# Nanobody substitutions against a Bacteroidota/Chlorobiota thioredoxin family protein

The target is a thioredoxin family protein from the Bacteroidota/Chlorobiota group.

Target sequence: MKNVAILGSGCSKCKVLEQRLQDLKAAHALDISVVKVTDLEQIISHGVMMTPGLVIDGQLKSVGTVPKDSQLLEWLKE

Starting nanobody, numbered sequentially along the chain: EVQLVESGGGLVQPGGSLRLSCTASGMIYGIYSEGWYRQAPGNQRELAATIFSDGSTYYADSVKGRFTISRDKNTVYLQMNSLKPEDTAVYYCHLALLLRGGRLRNYWGQGTQVTVSS

Computed backbone of the complex, before any changes:
């Protein structure tokens, strides 16, 4: 199981990213846990100065964007 | 009702090629992704390749560079080149539709056997 964290406090891109991850999980039966991190100090501690931040198994993968489904799937199947 | 029909499987020697086809019929709205899974004897079914509605693709590391997924109208293809004995499996067509309300519906074909053996 991979642990996925979305760093952000309810921004529109954050909501799109969450939905995109849930869609991928449902389409490909991915064994992932998606959580949202809204605490500002925790967000900044990952080096994220522009939300959303995407962290997979403790590694920061993107900042300030909503990655494409194909890119997300590649990271989630690593 | 959506139905998926695979074809193109068979017996081929190592290094050979096959082209799988999957034709979808029925009421098809809101395609999210189309793809190919495979299941070797004694193993779990695994994703081999997917093409998303925007045309971007994903390939498993084990097939990257050898397999190419493409689509034309209601048919999705998997071109399999440089086949190895390890590619021997039942290949399943997969379709994910994004329905109204944001729910995904998954559809599967019945499978086509690919055997790579000398």
């Amino acid at each position: 199981m991979k642990n996925v964290a979305i760093l952000g406090s309810g921004c529109s891109k954050c909501k799109v990213l969450e939905q995109r991850l849930q869609d991928l999980k449902a389409a490909h039966a991915l064994d992932i846990s998606v959580v949202k991190v809204t605490d500002l100090e925790q967000i900044i501690s990952h080096g994220v100065m522009m939300t959303p931040g995407l962290v997979i198994d403790g590694q920061l993968k993107s900042v300030g964007t909503v990655p494409k489904d194909s890119q997300l799937l590649e990271w989630l199947k690593e | 009702e959506v139905q998926l029909v695979e074809s193109g499987g068979g017996l081929v020697q190592p290094g050979g090629s096959l082209r799988l086809s999957c034709t979808a019929s029925g009421m098809i709205y809101g395609i999210y992704s189309e793809g190919w899974y495979r299941q070797a004897p004694g193993n779990q079914r695994e994703l081999a390749a997917t093409i998303f509605s925007d045309g971007s693709t994903y390939y498993a590391d084990s097939v990257k560079g050898r397999f190419t997924i493409s689509r034309d109208k209601n048919t999705v293809y998997l071109q399999m080149n440089s086949l190895k004995p390890e590619d021997t499996a039942v290949y399943y067509c997969h379709l994910a539709l994004l329905l109204r309300g944001g729910r995904l519906r998954n559809y599967w074909g019945q499978g086509t056997q690919v055997t790579v053996s000398s």

All structures and binding changes here are predicted by a computational model, not measured.

## Trial 1: Asp54Ser + Ser56Thr

Computed binding goes down sharply from that of the starting nanobody, the first template. In the template's CDR2, Asp54 grazes target Lys68 and Ser56 hydrogen-bonds to target Ser70. The variant has no reliable pose, so the cause is uncertain, but losing a charge near the lysine or adding threonine's branch could matter.

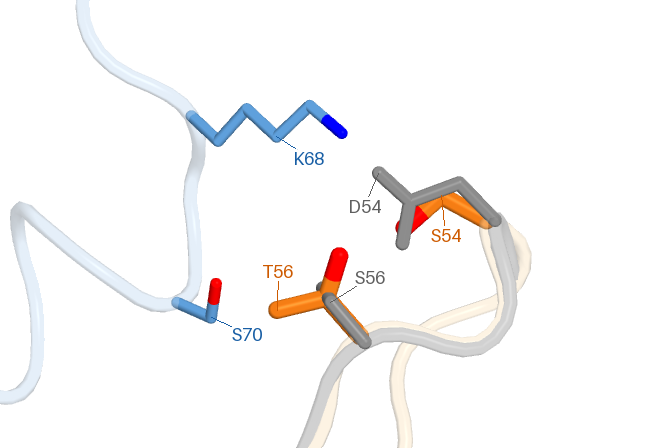
Asp54Ser + Ser56Thr on the template's pose near target Lys68 and Ser70, with old side chains gray, new ones orange and target residues blue. Dashes in these pictures mark polar contacts in a single prediction; some don't hold up in repeat predictions, and the text doesn't count them.

## Trial 2: Tyr32Glu + Asn106Ser

This is a far poorer predicted binder, and its placement is uncertain. The template's Tyr32, in CDR1, lies against target Asp23, Ala27 and Asp69, hydrogen-bonding to the last. Asn106, in CDR3, bonds to the backbone of target Ala26. Glutamate may be repelled by the aspartates, and serine may be too short.

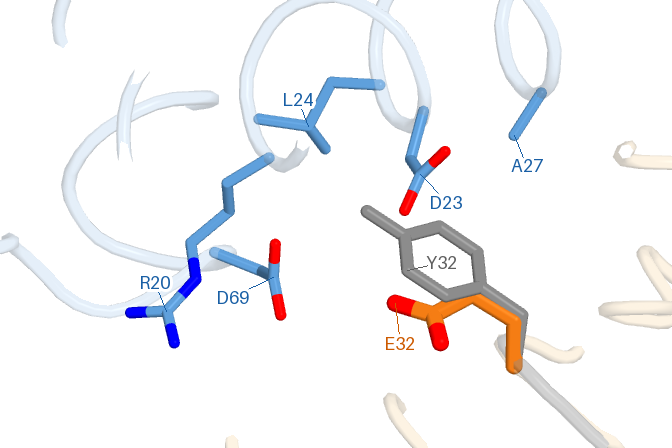
Tyr32Glu on the template's pose, with target Asp23, Ala27 and Asp69.

## Trial 3: Phe52Pro + Gly102Leu

Predicted binding is greatly reduced. The template's Phe52, in CDR2, rests on target Leu24, Asp69, Ser70 and Leu73, while Gly102, in CDR3, only brushes target Gln19 and Asp23. No dependable pose emerges. Proline removes a broad hydrophobic face and may distort the backbone, though leucine could also hinder the CDR3 loop.

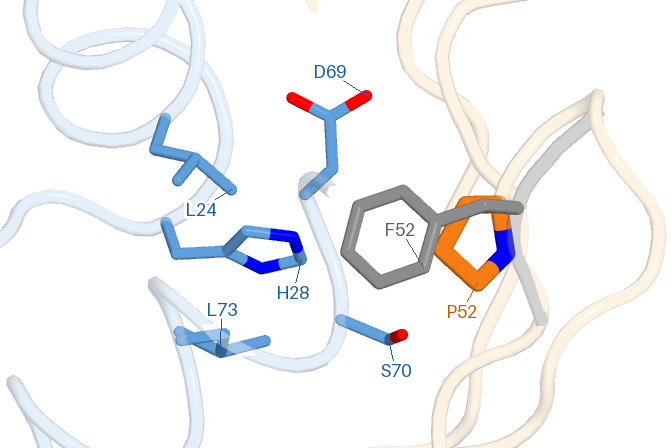
Phe52Pro on the template's pose, with target Leu24, Asp69, Ser70 and Leu73.

## Trial 4: Phe52Tyr + Asn106Asp

Computed binding drops steeply, and the model cannot settle on a pose. Tyrosine adds a hydroxyl that may be poorly accommodated near target Leu24 and Leu73. Aspartate cannot donate a hydrogen bond as asparagine can, which may cost the link to target Ala26.

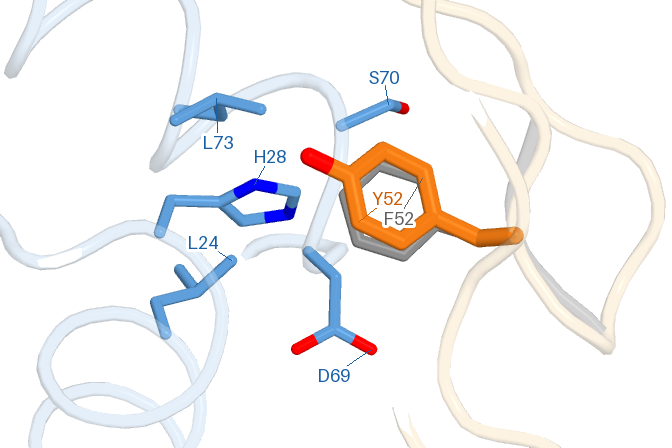
Phe52Tyr on the template's pose, with target Leu24, Asp69, Ser70 and Leu73.

## Trial 5: His94Lys + Asn106Trp

The pair gives a poorer predicted binder, without a trustworthy pose. In the template, these CDR3 residues hydrogen-bond to the target backbone, His94 at Ala27 and Asn106 at Ala26. Such bonds need precise geometry, which a flexible lysine and a bulky tryptophan may not reproduce.

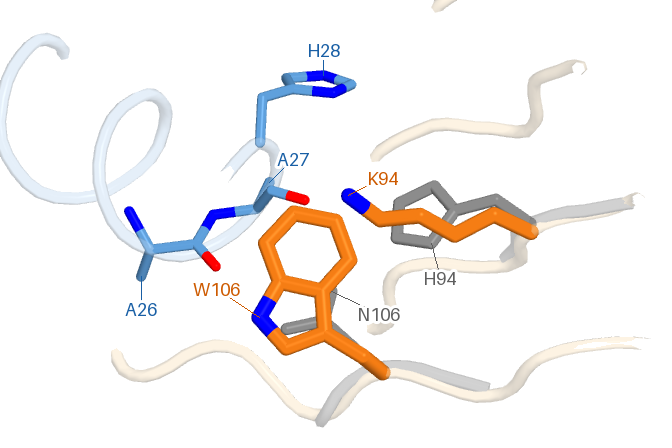
His94Lys + Asn106Trp on the template's pose, with target Ala26, Ala27 and His28.

## Trial 6: Phe52Trp + Leu104Phe

Predicted binding is heavily reduced. The template's Leu104, in CDR3, sits against Asp23, Ala26 and Ala27 on a target helix, and Phe52 meets the target's leucines. Both replacements are larger, so crowding is plausible, but there is no reliable pose to show it.

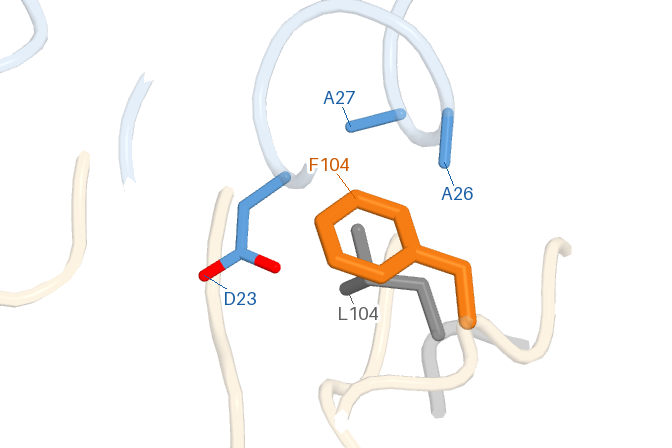
Leu104Phe on the template's pose, with target Asp23, Ala26 and Ala27.

## Trial 7: Tyr58Leu + Leu104Glu

Computed binding goes down a long way, leaving the pose unresolved. The template's Tyr58, in CDR2, spans helical target residues Leu73, Glu74 and Lys77, and leucine offers less surface. Glu104 would bring a negative charge to the target's alanines and Asp23, probably a poor match.

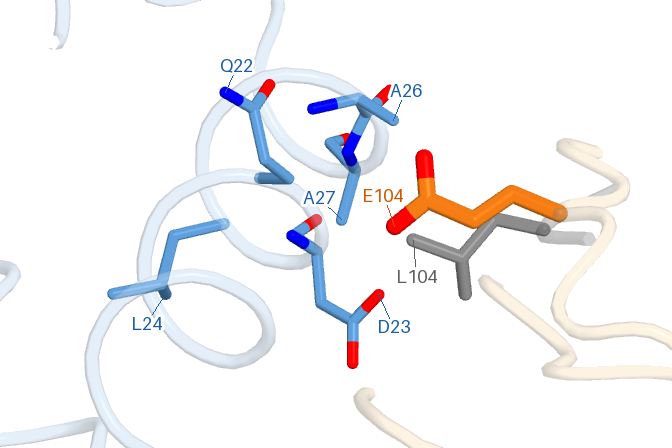
Leu104Glu on the template's pose, with target Asp23, Ala26 and Ala27.

## Trial 8: Tyr32Asp + Glu34Asp

The result is a much poorer predicted binder with no clear placement. Binder Glu34 has no persistent target contact, so suspicion falls on replacing the Tyr32 ring with an acid near target Asp23 and Asp69. An indirect effect on CDR1 from position 34 remains possible.

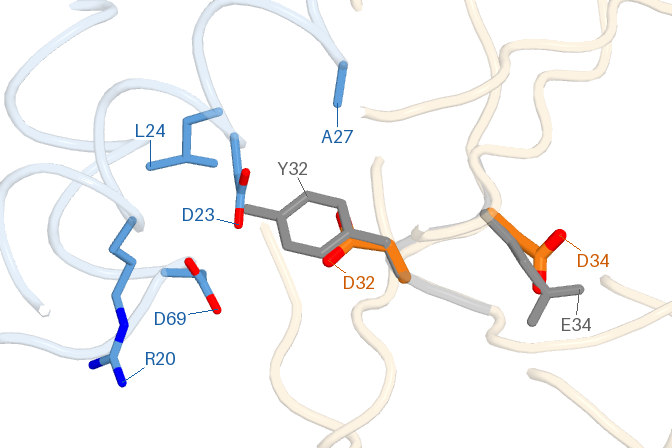
Tyr32Asp + Glu34Asp on the template's pose, with target Asp23, Ala27 and Asp69.

## Trial 9: Tyr58Phe + His94Asn

Predicted binding is strongly reduced. Phenylalanine keeps the ring that meets target Leu73, Glu74 and Lys77 but lacks its hydroxyl, while asparagine may fall short of the target Ala27 backbone that His94 reaches. With the pose uncertain, neither explanation can be confirmed.

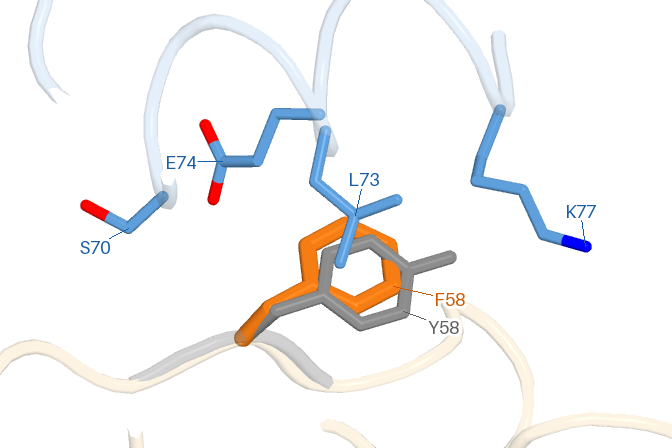
Tyr58Phe on the template's pose, with target Leu73, Glu74 and Lys77.

## Trial 10: Thr50Val + Leu104Val

Computed binding goes up, and this variant becomes the template. In CDR2, Val50 keeps threonine's contact with target His28 and adds target Leu73. Swapping a hydroxyl for a methyl plausibly suits that hydrophobic neighbor. The smaller Val104 retains target Ala26 and Ala27 but loses Asp23 in this structure, and framework Leu47 leaves target His28. Neither substitution is tested alone, so the credit belongs to the pair.

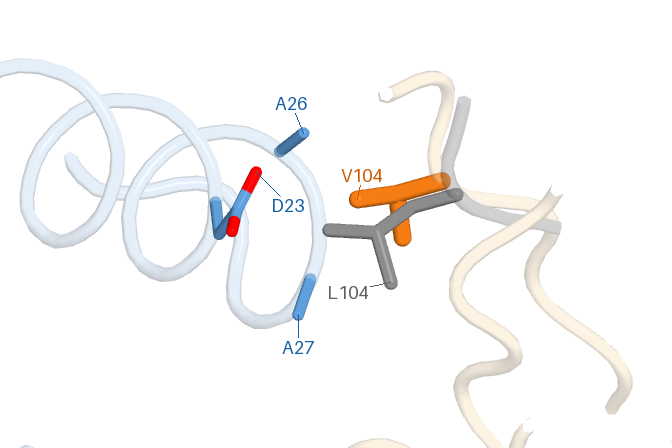
Leu104Val beside target Asp23, Ala26 and Ala27.

## Trial 11: Ser56Gly + Arg103Pro

Predicted binding is improved, and both substitutions join Val50 and Val104 in the template. Gly56 gives up the hydrogen bond to target Ser70, and CDR3 position 103 has no lasting target contact before or after. Binder Leu98 gains packing against target Asp23, while binder Leu47 and Ala96 lose target Lys77 and Ala27, respectively. These contacts do not readily explain the gain; glycine and proline may favor better loop shapes.

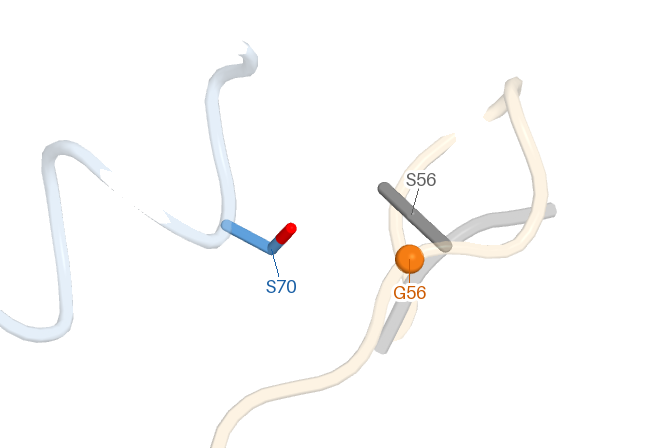
Ser56Gly beside target Ser70.

## Trial 12: Thr57Lys + His94Glu

Computed binding falls far below the new template's. CDR2 position 57 only skims target Ser70 with either side chain. Glu94 loses histidine's hydrogen bond to the target Ala27 backbone, probably because a carboxylate cannot donate one. Binder Asn106 shifts its bond from target Ala26 to Ala27, and binder Asp61 comes near the like-charged target Glu74. Position 94 is the likelier cause.

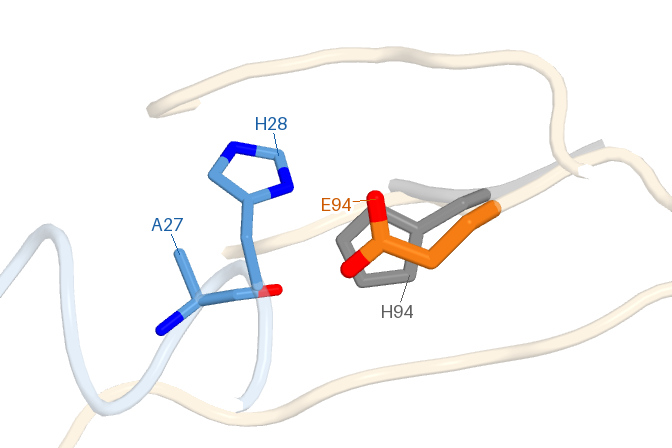
His94Glu beside target Ala27 and His28.

## Trial 13: Tyr32Arg + Phe52Ile

This variant is a far poorer predicted binder, with no credible pose. It removes two rings that both contact target Leu24 and Asp69 in the template. Arginine might complement the target's aspartates, but any such benefit appears outweighed, perhaps by the loss of flat packing surfaces.

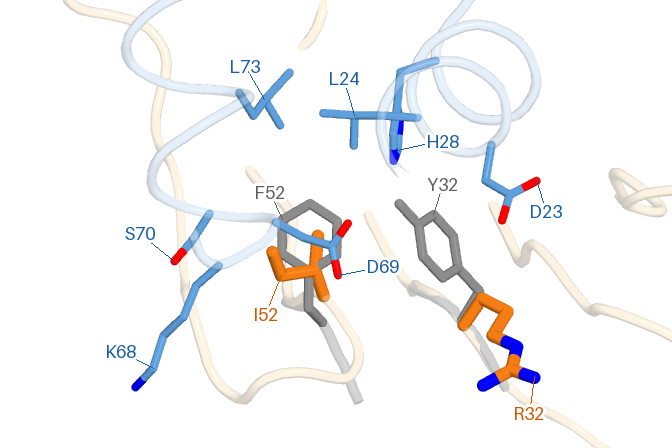
Tyr32Arg + Phe52Ile on the template's pose, with target Asp23, Leu24, Asp69 and Leu73.

## Trial 14: Gly56His + Tyr58Trp

Predicted binding is reduced. His56 reaches Lys68 in a target loop, and Trp58 keeps tyrosine's packing on target Leu73, Glu74 and Lys77 while adding a hydrogen bond to Glu74. The added contacts do not explain the decline. Binder Asp61 again approaches target Glu74, and that repulsion or the loss of glycine's flexibility may offset them.

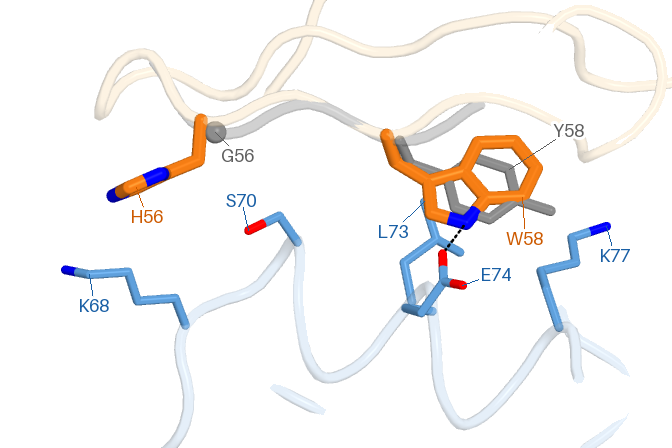
Gly56His + Tyr58Trp beside target Lys68, Ser70, Leu73, Glu74 and Lys77.

## Trial 15: Tyr58Leu + Val104Ile

Computed binding goes down. Ile104 touches target Asp23, Ala26 and Ala27, just as Val104 does in the current template. Leu58 keeps target Leu73 and Glu74 but loses Lys77, which binder Leu47 picks up, and Val50 loses target Leu73. Thinner coverage of this helix is a reasonable explanation.

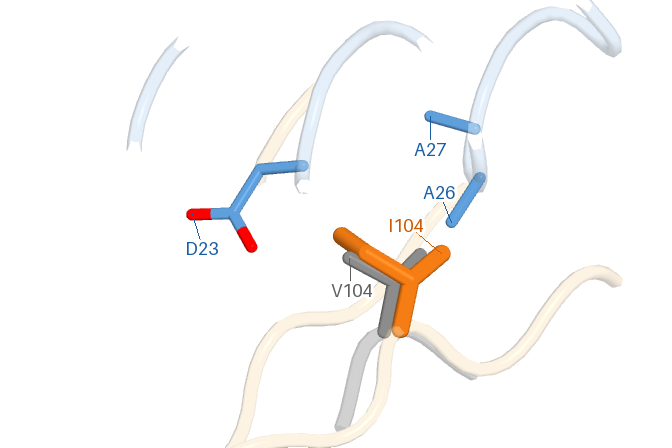
Val104Ile beside target Asp23, Ala26 and Ala27.

## Trial 16: Phe52Ser + Gly56Ser

Predicted binding is sharply reduced, and the pose is undetermined. Ser56 is compatible with a well-defined interface in the starting nanobody, which points toward position 52. A small polar serine there would probably leave target Leu24 and Leu73 poorly covered.

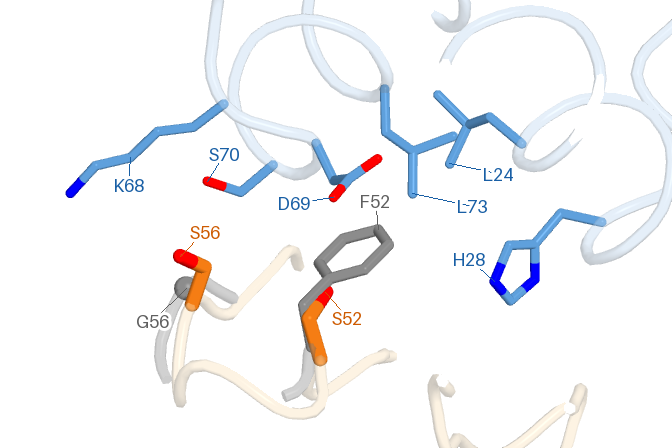
Phe52Ser + Gly56Ser on the template's pose, with target Leu24, Asp69, Ser70 and Leu73.

## Trial 17: Tyr32His + Val50Ile

Predicted binding is essentially unchanged, so the template stays. His32 keeps target Leu24 but loses tyrosine's contacts with Asp23, Ala27 and Asp69, including the hydrogen bond. Ile50 meets target His28 and Leu73 as valine does, and binder Ala96 regains target Ala27. Either the lost contacts matter little or the other changes compensate.

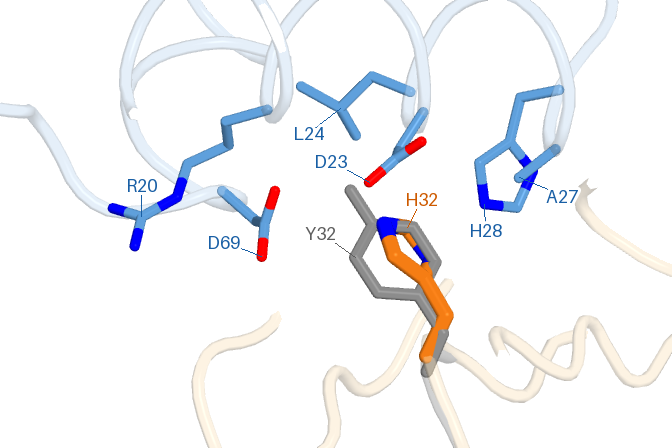
Tyr32His beside target Asp23, Leu24, Ala27 and Asp69.

## Trial 18: Tyr58Gly + Val104Ile

Computed binding drops severely, with no reliable pose. This variant differs from that of trial 15 only in having glycine for leucine at position 58, so that difference accounts for the larger loss. Target Leu73, Glu74 and Lys77 appear to need a substantial side chain against them.

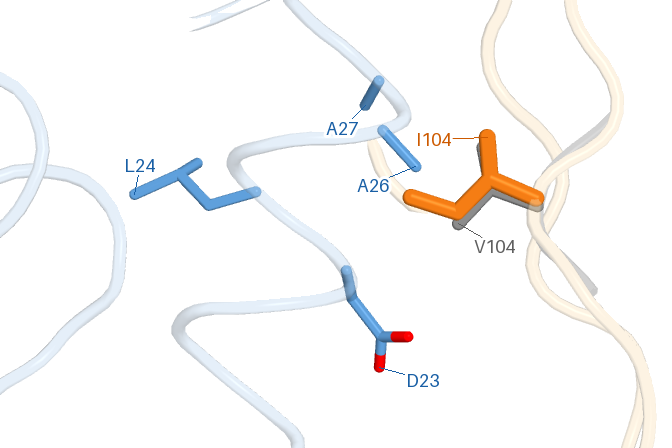
Val104Ile on the template's pose, with target Asp23, Ala26 and Ala27.

## The final design

The best design is the template from trial 11, carrying Thr50Val + Ser56Gly + Arg103Pro + Leu104Val. It is a far better predicted binder than the starting nanobody, and its interface is modelled with confidence.

Final sequence: EVQLVESGGGLVQPGGSLRLSCTASGMIYGIYSEGWYRQAPGNQRELAAVIFSDGGTYYADSVKGRFTISRDKNTVYLQMNSLKPEDTAVYYCHLALLLRGGPVRNYWGQGTQVTVSS

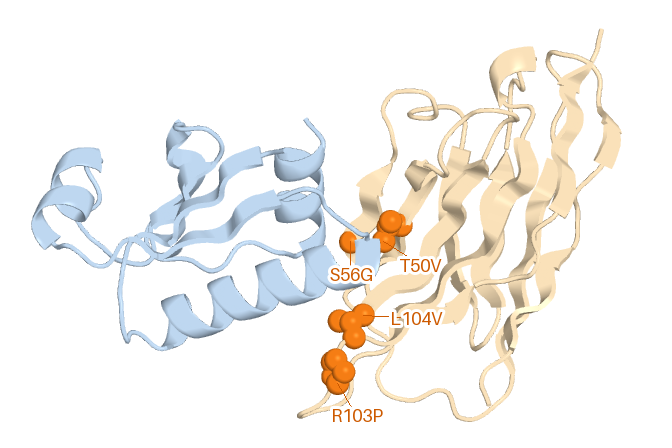
The final complex, with the target pale blue, the binder pale orange and side chains that differ from the start as orange spheres.

## What the target wants

The predictions favor hydrophobic and aromatic cover for the target's helices, though paired substitutions leave most individual preferences inferred. Binder Phe52 covers target Leu24 and Leu73, and every variant replacing it fares far worse. Tyr58 spans target Leu73, Glu74 and Lys77, and no variant replacing it does as well. Position 50 suits valine, or apparently isoleucine, against target His28 and Leu73. Position 32 seems to want a ring, tyrosine or possibly histidine, and position 104 a compact aliphatic residue against target Ala26 and Ala27. Gly56 and Pro103 are favored together, perhaps for loop shape.

Among polar contacts, the predictions favor keeping His94 and Asn106 for their bonds to the target backbone at Ala27 and Ala26. The final model also has binder Ser33 and Tyr37 hydrogen-bonded to target His28, Lys64 in a salt bridge with target Glu74, and Leu98 against target Asp23, though none of these positions is varied.

The predictions argue against acids at binder positions 32, 94, 104 and 106, against stripping the side chain from 52 or 58, and against adding bulk simply to make more contacts.